Student: The target is mouse placenta-specific gene 8 protein: MAQAPTVIVTQPGFVRAPQNSNWQTSLCDCFSDCGVCLCGTFCFTCLGCQVAADMNECCLCGTTVAMRTLYRTRYGIPGSICDDYMVTLFCPVCSVCQLKRDINRRRAMNAF

The starting design is an 83-residue minibinder: PLSLKELIEIIREIIKELQKIAKENDFEYKEKMLFMLSSFSSFLDILEEAVDKGDSEEIIYQKLYNIIQVLFMIIFKIIKENN

Computed backbone of the complex, before any changes:
């Protein structure tokens, strides 16, 4: 119990690289993927379901603060629960679009 | 109180202003911006028909809210790039 689980493959590196583990796109970076942006506008719940599917969670979970916090901590992205809550409260489209863009980019880099 | 049609017209005016800015200037994302604004204008036509048919106001408000969020992203990018 005091022994942190040594996650050999899923948690490589005790030494956190410099902040290159940040979000791959900024929150309001709507033109970096117009398709994601339009999907978020016209089919918000569909985009959320895509995020949930990518994360192996149930369809309705993709738009939640829990999903944003889970994703952030899994990939070492700096932030806080309070920030995650505020983003998902005030601009849920921004949040889900940023999540999907980040997933797409990490997938292209073979890092998802 | 602001009706659904009044809200749609306010959003149309915002889109027209942004289209004017895009047409009068030259910048990297101009064509993407114009494409996205045209898509929103077409979607507003669909939402206005939904109002006329008496479709669920809650769903229509949600779709308008999504457009507003993205318009805010576009406006924020313009301000940040020009300041």
């Amino acid at each position: 119990m005091a022994q942190a689980p040594t996650v050999i493959v899923t948690q490589p590196g005790f030494v956190r690289a410099p902040q290159n583990s940040n979000w791959q796109t900024s929150l309001c970076d709507c033109f970096s993927d117009c398709g994601v942006c339009l999907c978020g506008t016209f089919c918000f719940t569909c985009l959320g379901c895509q995020v949930a599917a990518d994360m192996n969670e149930c369809c309705l979970c993709g738009t939640t603060v829990a999903m944003r916090t889970l994703y952030r901590t899994r990939y070492g992205i700096p932030g806080s629960i309070c920030d995650d809550y505020m983003v998902t409260l005030f601009c849920p489209v921004c949040s889900v679009c940023q999540l999907k863009r980040d997933i797409n980019r990490r997938r292209a880099m073979n890092a998802f | 109180p602001l009706s659904l049609k009044e809200l749609i017209e306010i959003i149309r005016e915002i889109i027209k202003e942004l289209q004017k800015i895009a047409k009068e200037n030259d910048f990297e994302y101009k064509e993407k911006m114009l494409f996205m604004l045209s898509s929103f204008s077409s979607f507003l036509d669909i939402l206005e028909e939904a109002v006329d048919k008496g479709d669920s106001e809650e769903i229509i408000y949600q779709k308008l809210y999504n457009i507003i969020q993205v318009l805010f992203m576009i406006i924020f990018k313009i301000i940040k790039e020009n300041n």

Where do they meet?

Tutor: Binder helices 2 and 3 face a largely hydrophobic patch, including the target's Phe31, Leu38, Thr41, Phe42, Val93 and several cysteines. All structures and binding outcomes here come from computation, not experiment. Each trial is compared with the reference, the best design so far.

Student: What verdict would you give the binder substitution K23R?

Tutor: Neutral; predicted binding is flat, and the reference stays. Neither lysine nor arginine makes a lasting target contact from this helix 1 position.

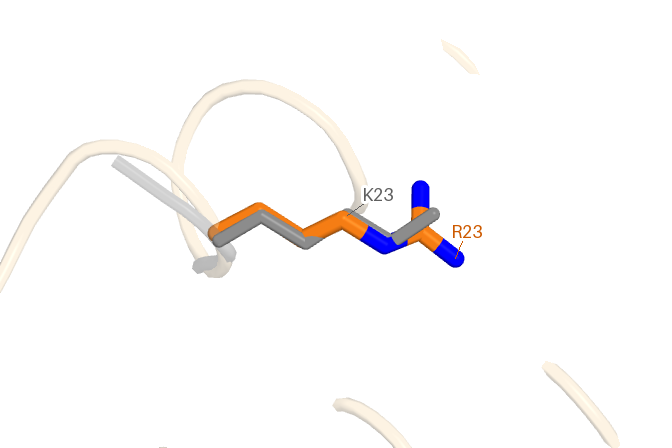
K23R, with the old side chain gray and the new orange; target residues, blue in close-ups, are too distant to appear here. Throughout, dashed lines are the polar contacts of just the one model drawn; some don't hold up in repeat predictions, and the text doesn't count them.

Student: Should F35Y go into affinity maturation?

Tutor: It's optional; modelled binding seems unaffected, and it isn't kept. Either ring rests against the target's Leu38 from helix 2, so the hydroxyl apparently adds little.

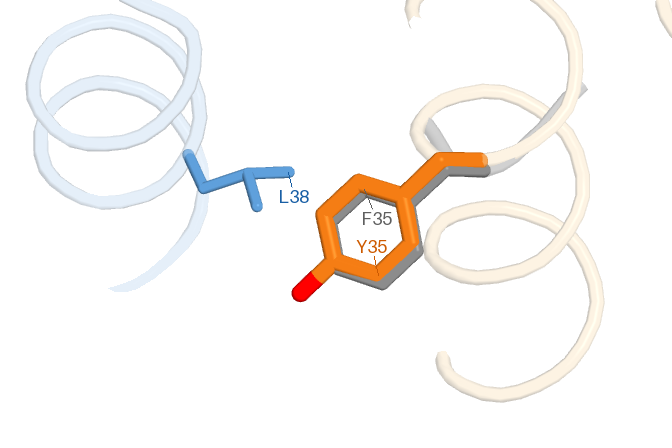
F35Y beside target Leu38.

Student: Are Y29N and V70I together likely to reinforce the interaction?

Tutor: No, they are predicted to undermine it severely. In the reference, loop residue Tyr29 touches target Phe31, and Val70 on helix 3 touches target Cys37. The variant has no reliable placement on the target, so contacts can't tell us which substitution is responsible.

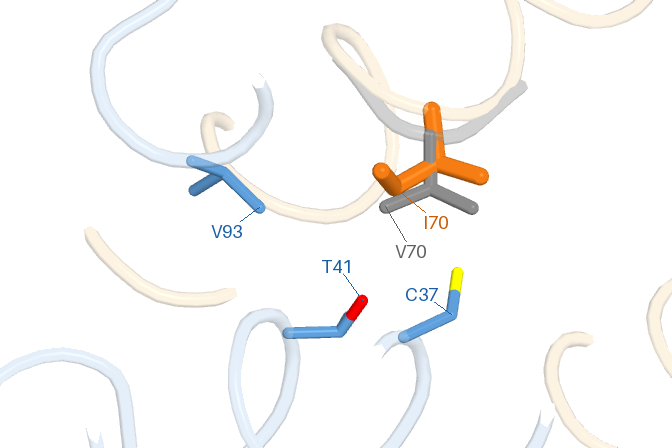
V70I with target Cys37, Thr41 and Val93.

Student: Is the variant with M33F and I74F worse at binding than the reference?

Tutor: Yes, far worse in the prediction. Both positions still touch target Phe31, and Phe74 also reaches target Cys30 and Cys37. However, the binder's Met36 loses Phe31 and its Val70 loses Cys37. The bulky rings may be displacing their neighbours.

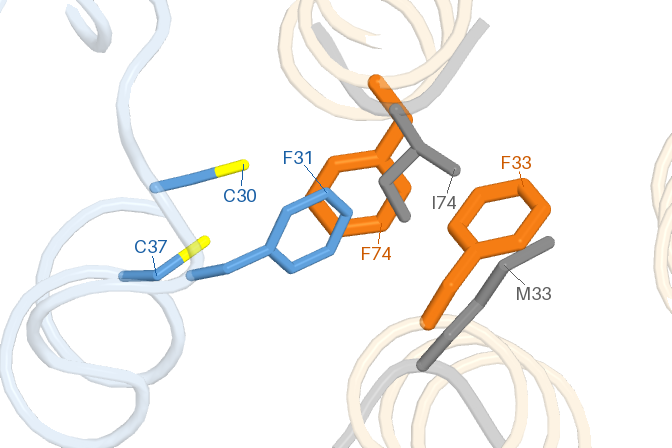
M33F and I74F with target Cys30, Phe31 and Cys37.

Student: With I67V, would the complex be more or less stable?

Tutor: About equally stable, as modelled, so the starting design remains the reference. Valine is shorter but still meets target Thr41 from helix 3.

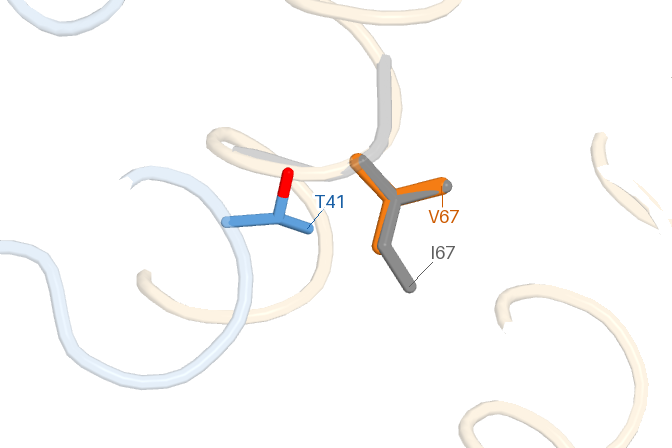
I67V beside target Thr41.

Student: What is your verdict on E58A?

Tutor: Mildly unfavourable; predicted binding dips. Neither side chain at this helix 3 position steadily touches the target. Binder Ile67 loses target Thr41, but that also happens with the neutral F35Y, so the contacts don't explain the dip.

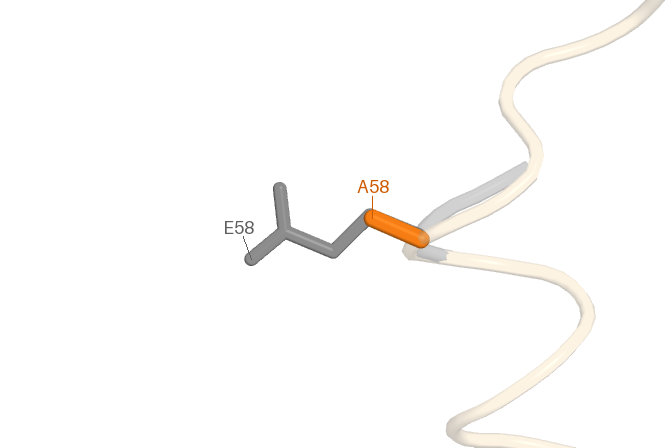
E58A, with no target residue near enough to show.

Student: Should M36Y and I74W go into affinity maturation?

Tutor: No; they greatly undermine computed binding. Met36, on helix 2, lies against target Phe31, Cys34 and Cys37, while Ile74 shares Phe31. With both replaced, no dependable bound arrangement emerges. Plausibly there is too little room for two large aromatics.

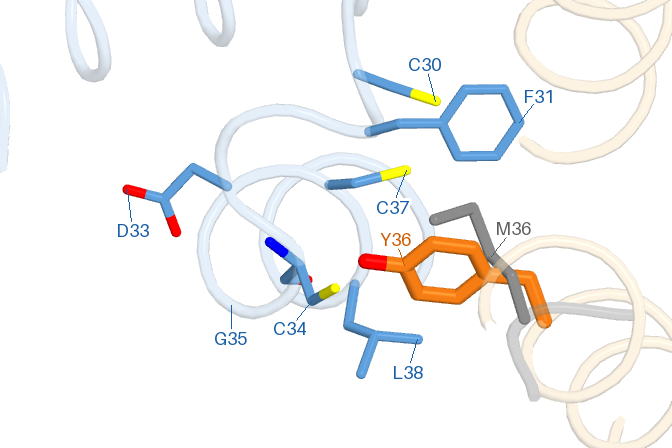
M36Y among target residues including Phe31, Cys34, Cys37 and Leu38.

Student: Are M36L and K63R likely to reinforce the interaction?

Tutor: No, it is expected to stay as it is, and neither is kept. Leu36 retains methionine's partners and adds target Leu38. On helix 3, Arg63 preserves lysine's hydrogen bond to the backbone of target Phe42. Similar chemistry seems to do a similar job.

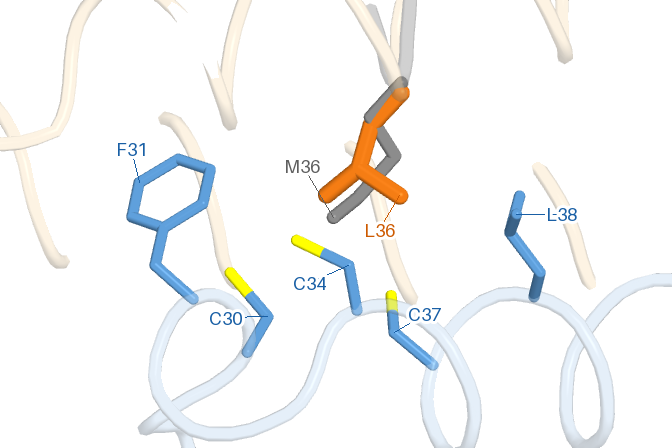
M36L with target Cys30, Phe31, Cys34, Cys37 and Leu38.

Student: Is the variant with L2P and Y29N worse at binding than the reference?

Tutor: No, it's predicted to be slightly better, and becomes the reference. Loop position 2 has no steady target contact either way. Asn29 touches target Phe31 as tyrosine does, while binder Lys77 gains target Cys28. Neither substitution can take sole credit, but Asn29 being tolerated here casts suspicion on V70I in the earlier pair.

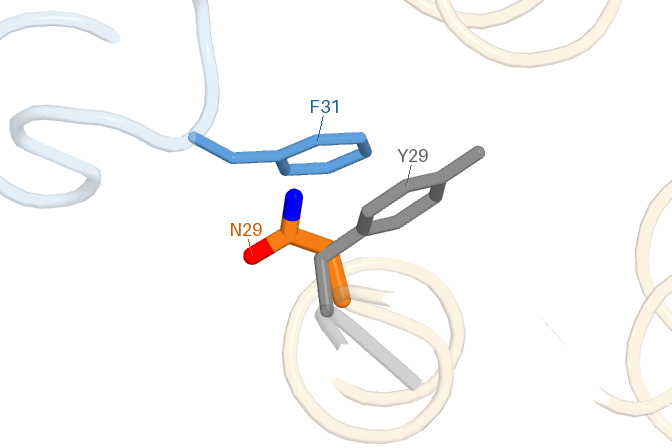
Y29N beside target Phe31.

Student: If Y65S and I79E went in, would the complex be more or less stable?

Tutor: More stable, by prediction, and both helix 3 substitutions join the reference. Tyr65 hydrogen-bonds to the backbone of target Phe90 and leans on target Pro92; Ser65 gives up both. Position 79 holds no regular contact before or after. The contacts don't explain the gain, though polar side chains may suit these positions if they face solvent.

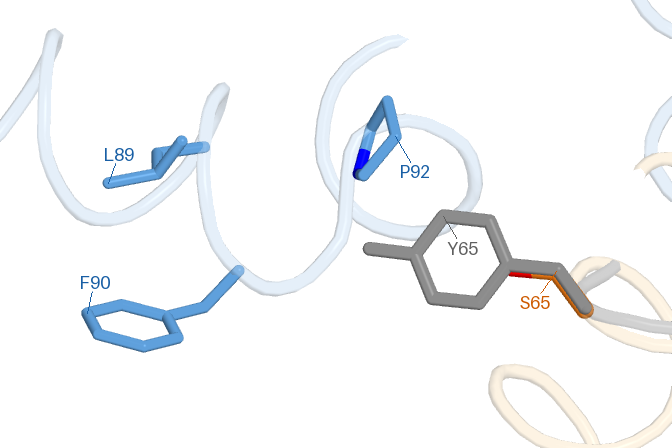
Y65S with target Leu89, Phe90 and Pro92.

Student: What verdict would you give M33Q with S39V?

Tutor: Strongly unfavourable; predicted binding falls sharply. On helix 2, position 33 still touches target Phe31, and position 39 target Phe42. Nearby, binder Phe35 loses target Leu38, and binder Met36 trades target Cys34 for Leu38. Glutamine's polarity or valine's poor fit in helices could be responsible; the trial doesn't separate them.

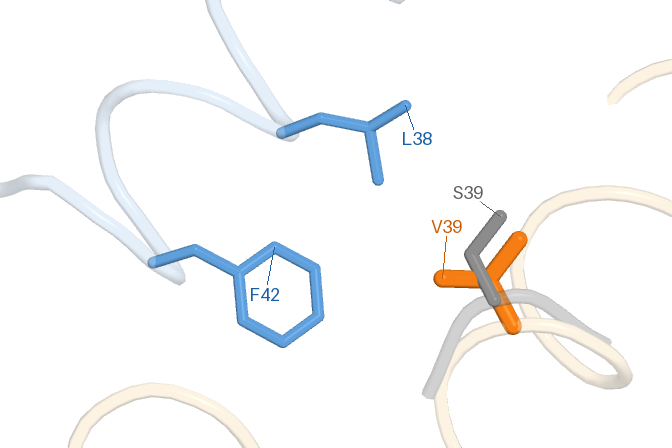
S39V with target Leu38 and Phe42.

Student: On this reference, should I67V go into affinity maturation?

Tutor: It's optional; computed binding again seems unaffected, so Ile67 stays. Isoleucine now only grazes target Thr41, whereas valine sits against it. Binder Ile74 gains target Cys30 while binder Val70 loses target Cys37, perhaps an even trade.

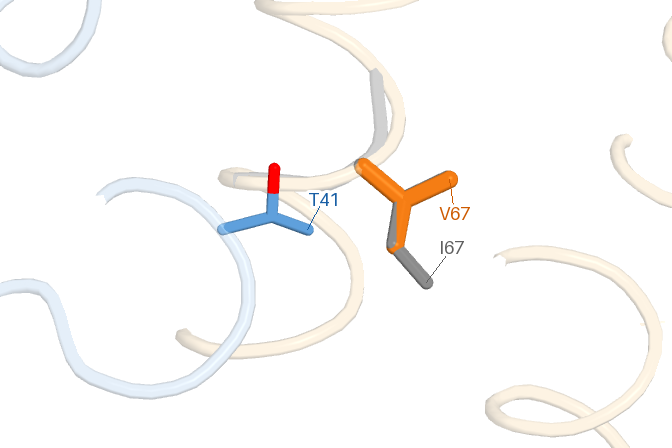
I67V next to target Thr41.

Student: Is M36D likely to reinforce the interaction?

Tutor: No, it is predicted to undermine it badly. Methionine's packing against target Phe31, Cys34 and Cys37 gives way to a complex that can't be placed with confidence. Aspartate is short and charged, and burying it against this nonpolar surface is probably costly.

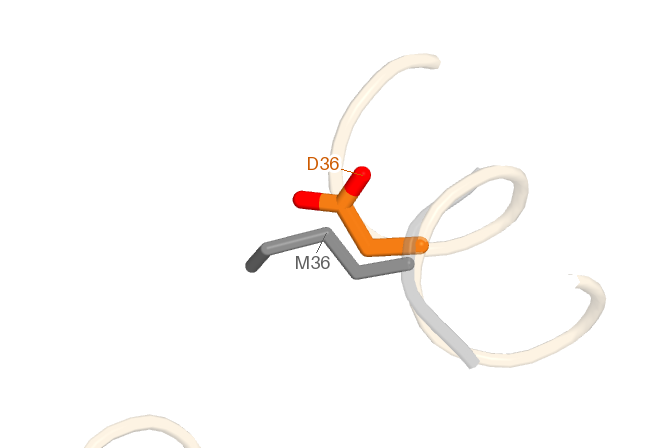
M36D, with the old binder overlaid on the new pose and no target residue near enough to show.

Student: Is the variant with M73I and F76Y worse at binding than the reference?

Tutor: No, they're comparable in the model, and the reference stands. On helix 3, Ile73 keeps target Cys28, Cys30 and Cys94 but loses target Val93. Tyr76 only brushes Cys28, which phenylalanine rests against. New helix 2 contacts with target Cys34 and Leu38 may compensate.

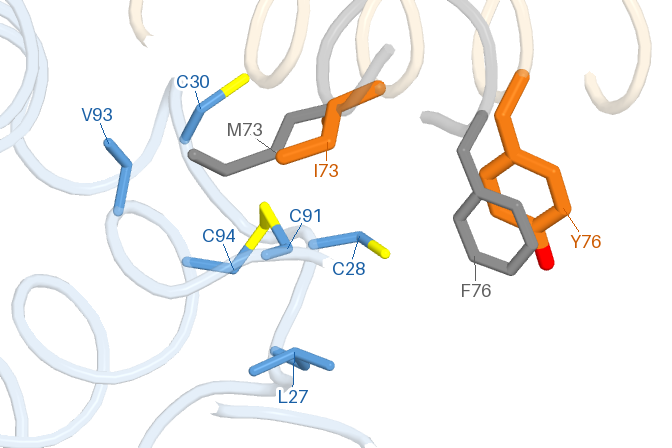
M73I and F76Y with target residues including Cys28, Cys30, Val93 and Cys94.

Student: With M73V, would the complex be more or less stable?

Tutor: Slightly more stable, as computed, so it is kept. Valine retains target Cys28 and Cys30 while giving up Val93 and Cys94. Lost contacts don't explain a gain, though a compact side chain may be easier to accommodate.

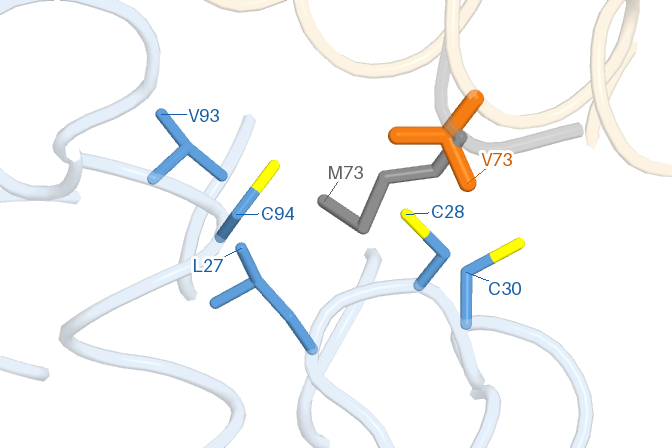
M73V with target Leu27, Cys28, Cys30, Val93 and Cys94.

Student: Which design is best overall?

Tutor: The one carrying L2P, Y29N, Y65S, M73V and I79E: PPSLKELIEIIREIIKELQKIAKENDFENKEKMLFMLSSFSSFLDILEEAVDKGDSEEIIYQKLSNIIQVLFVIIFKIEKENN

Its predicted binding is far better than the starting design's. The interface is modelled with confidence and includes a salt bridge from binder Lys77 to target Asp29.

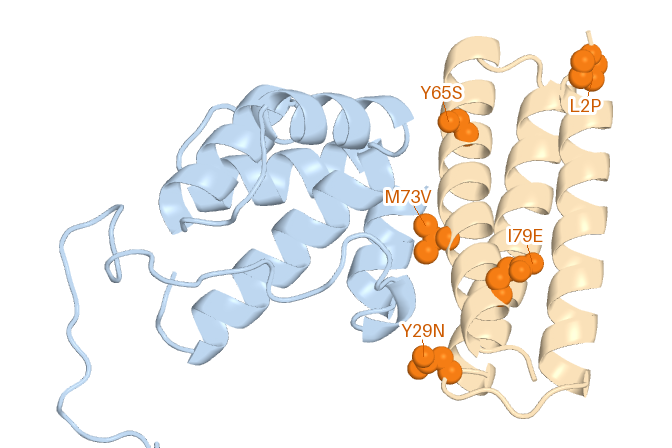
The final complex, target pale blue and binder pale orange, with side chains that differ from the start as orange spheres.

Student: So what does this target want from a binder?

Tutor: The predictions favour moderately sized hydrophobic side chains around target Phe31: Met33, Ile74, and methionine or leucine at 36. The binder's Phe35, Phe40 and Phe43 cover target Leu38, Thr41 and Phe42, with tyrosine tolerated at 35. Val70 meets target Cys37, position 67 accepts isoleucine or valine, and valine has a slight edge at 73. Binder Lys63, Asn66 and Gln69 supply hydrogen bonds to the target's backbone, whereas Tyr65's appears dispensable.

Avoid aspartate at 36, and the pairs that put aromatics at 74 and at 33 or 36. Be wary of V70I, M33Q and S39V too, although each appears only alongside another substitution.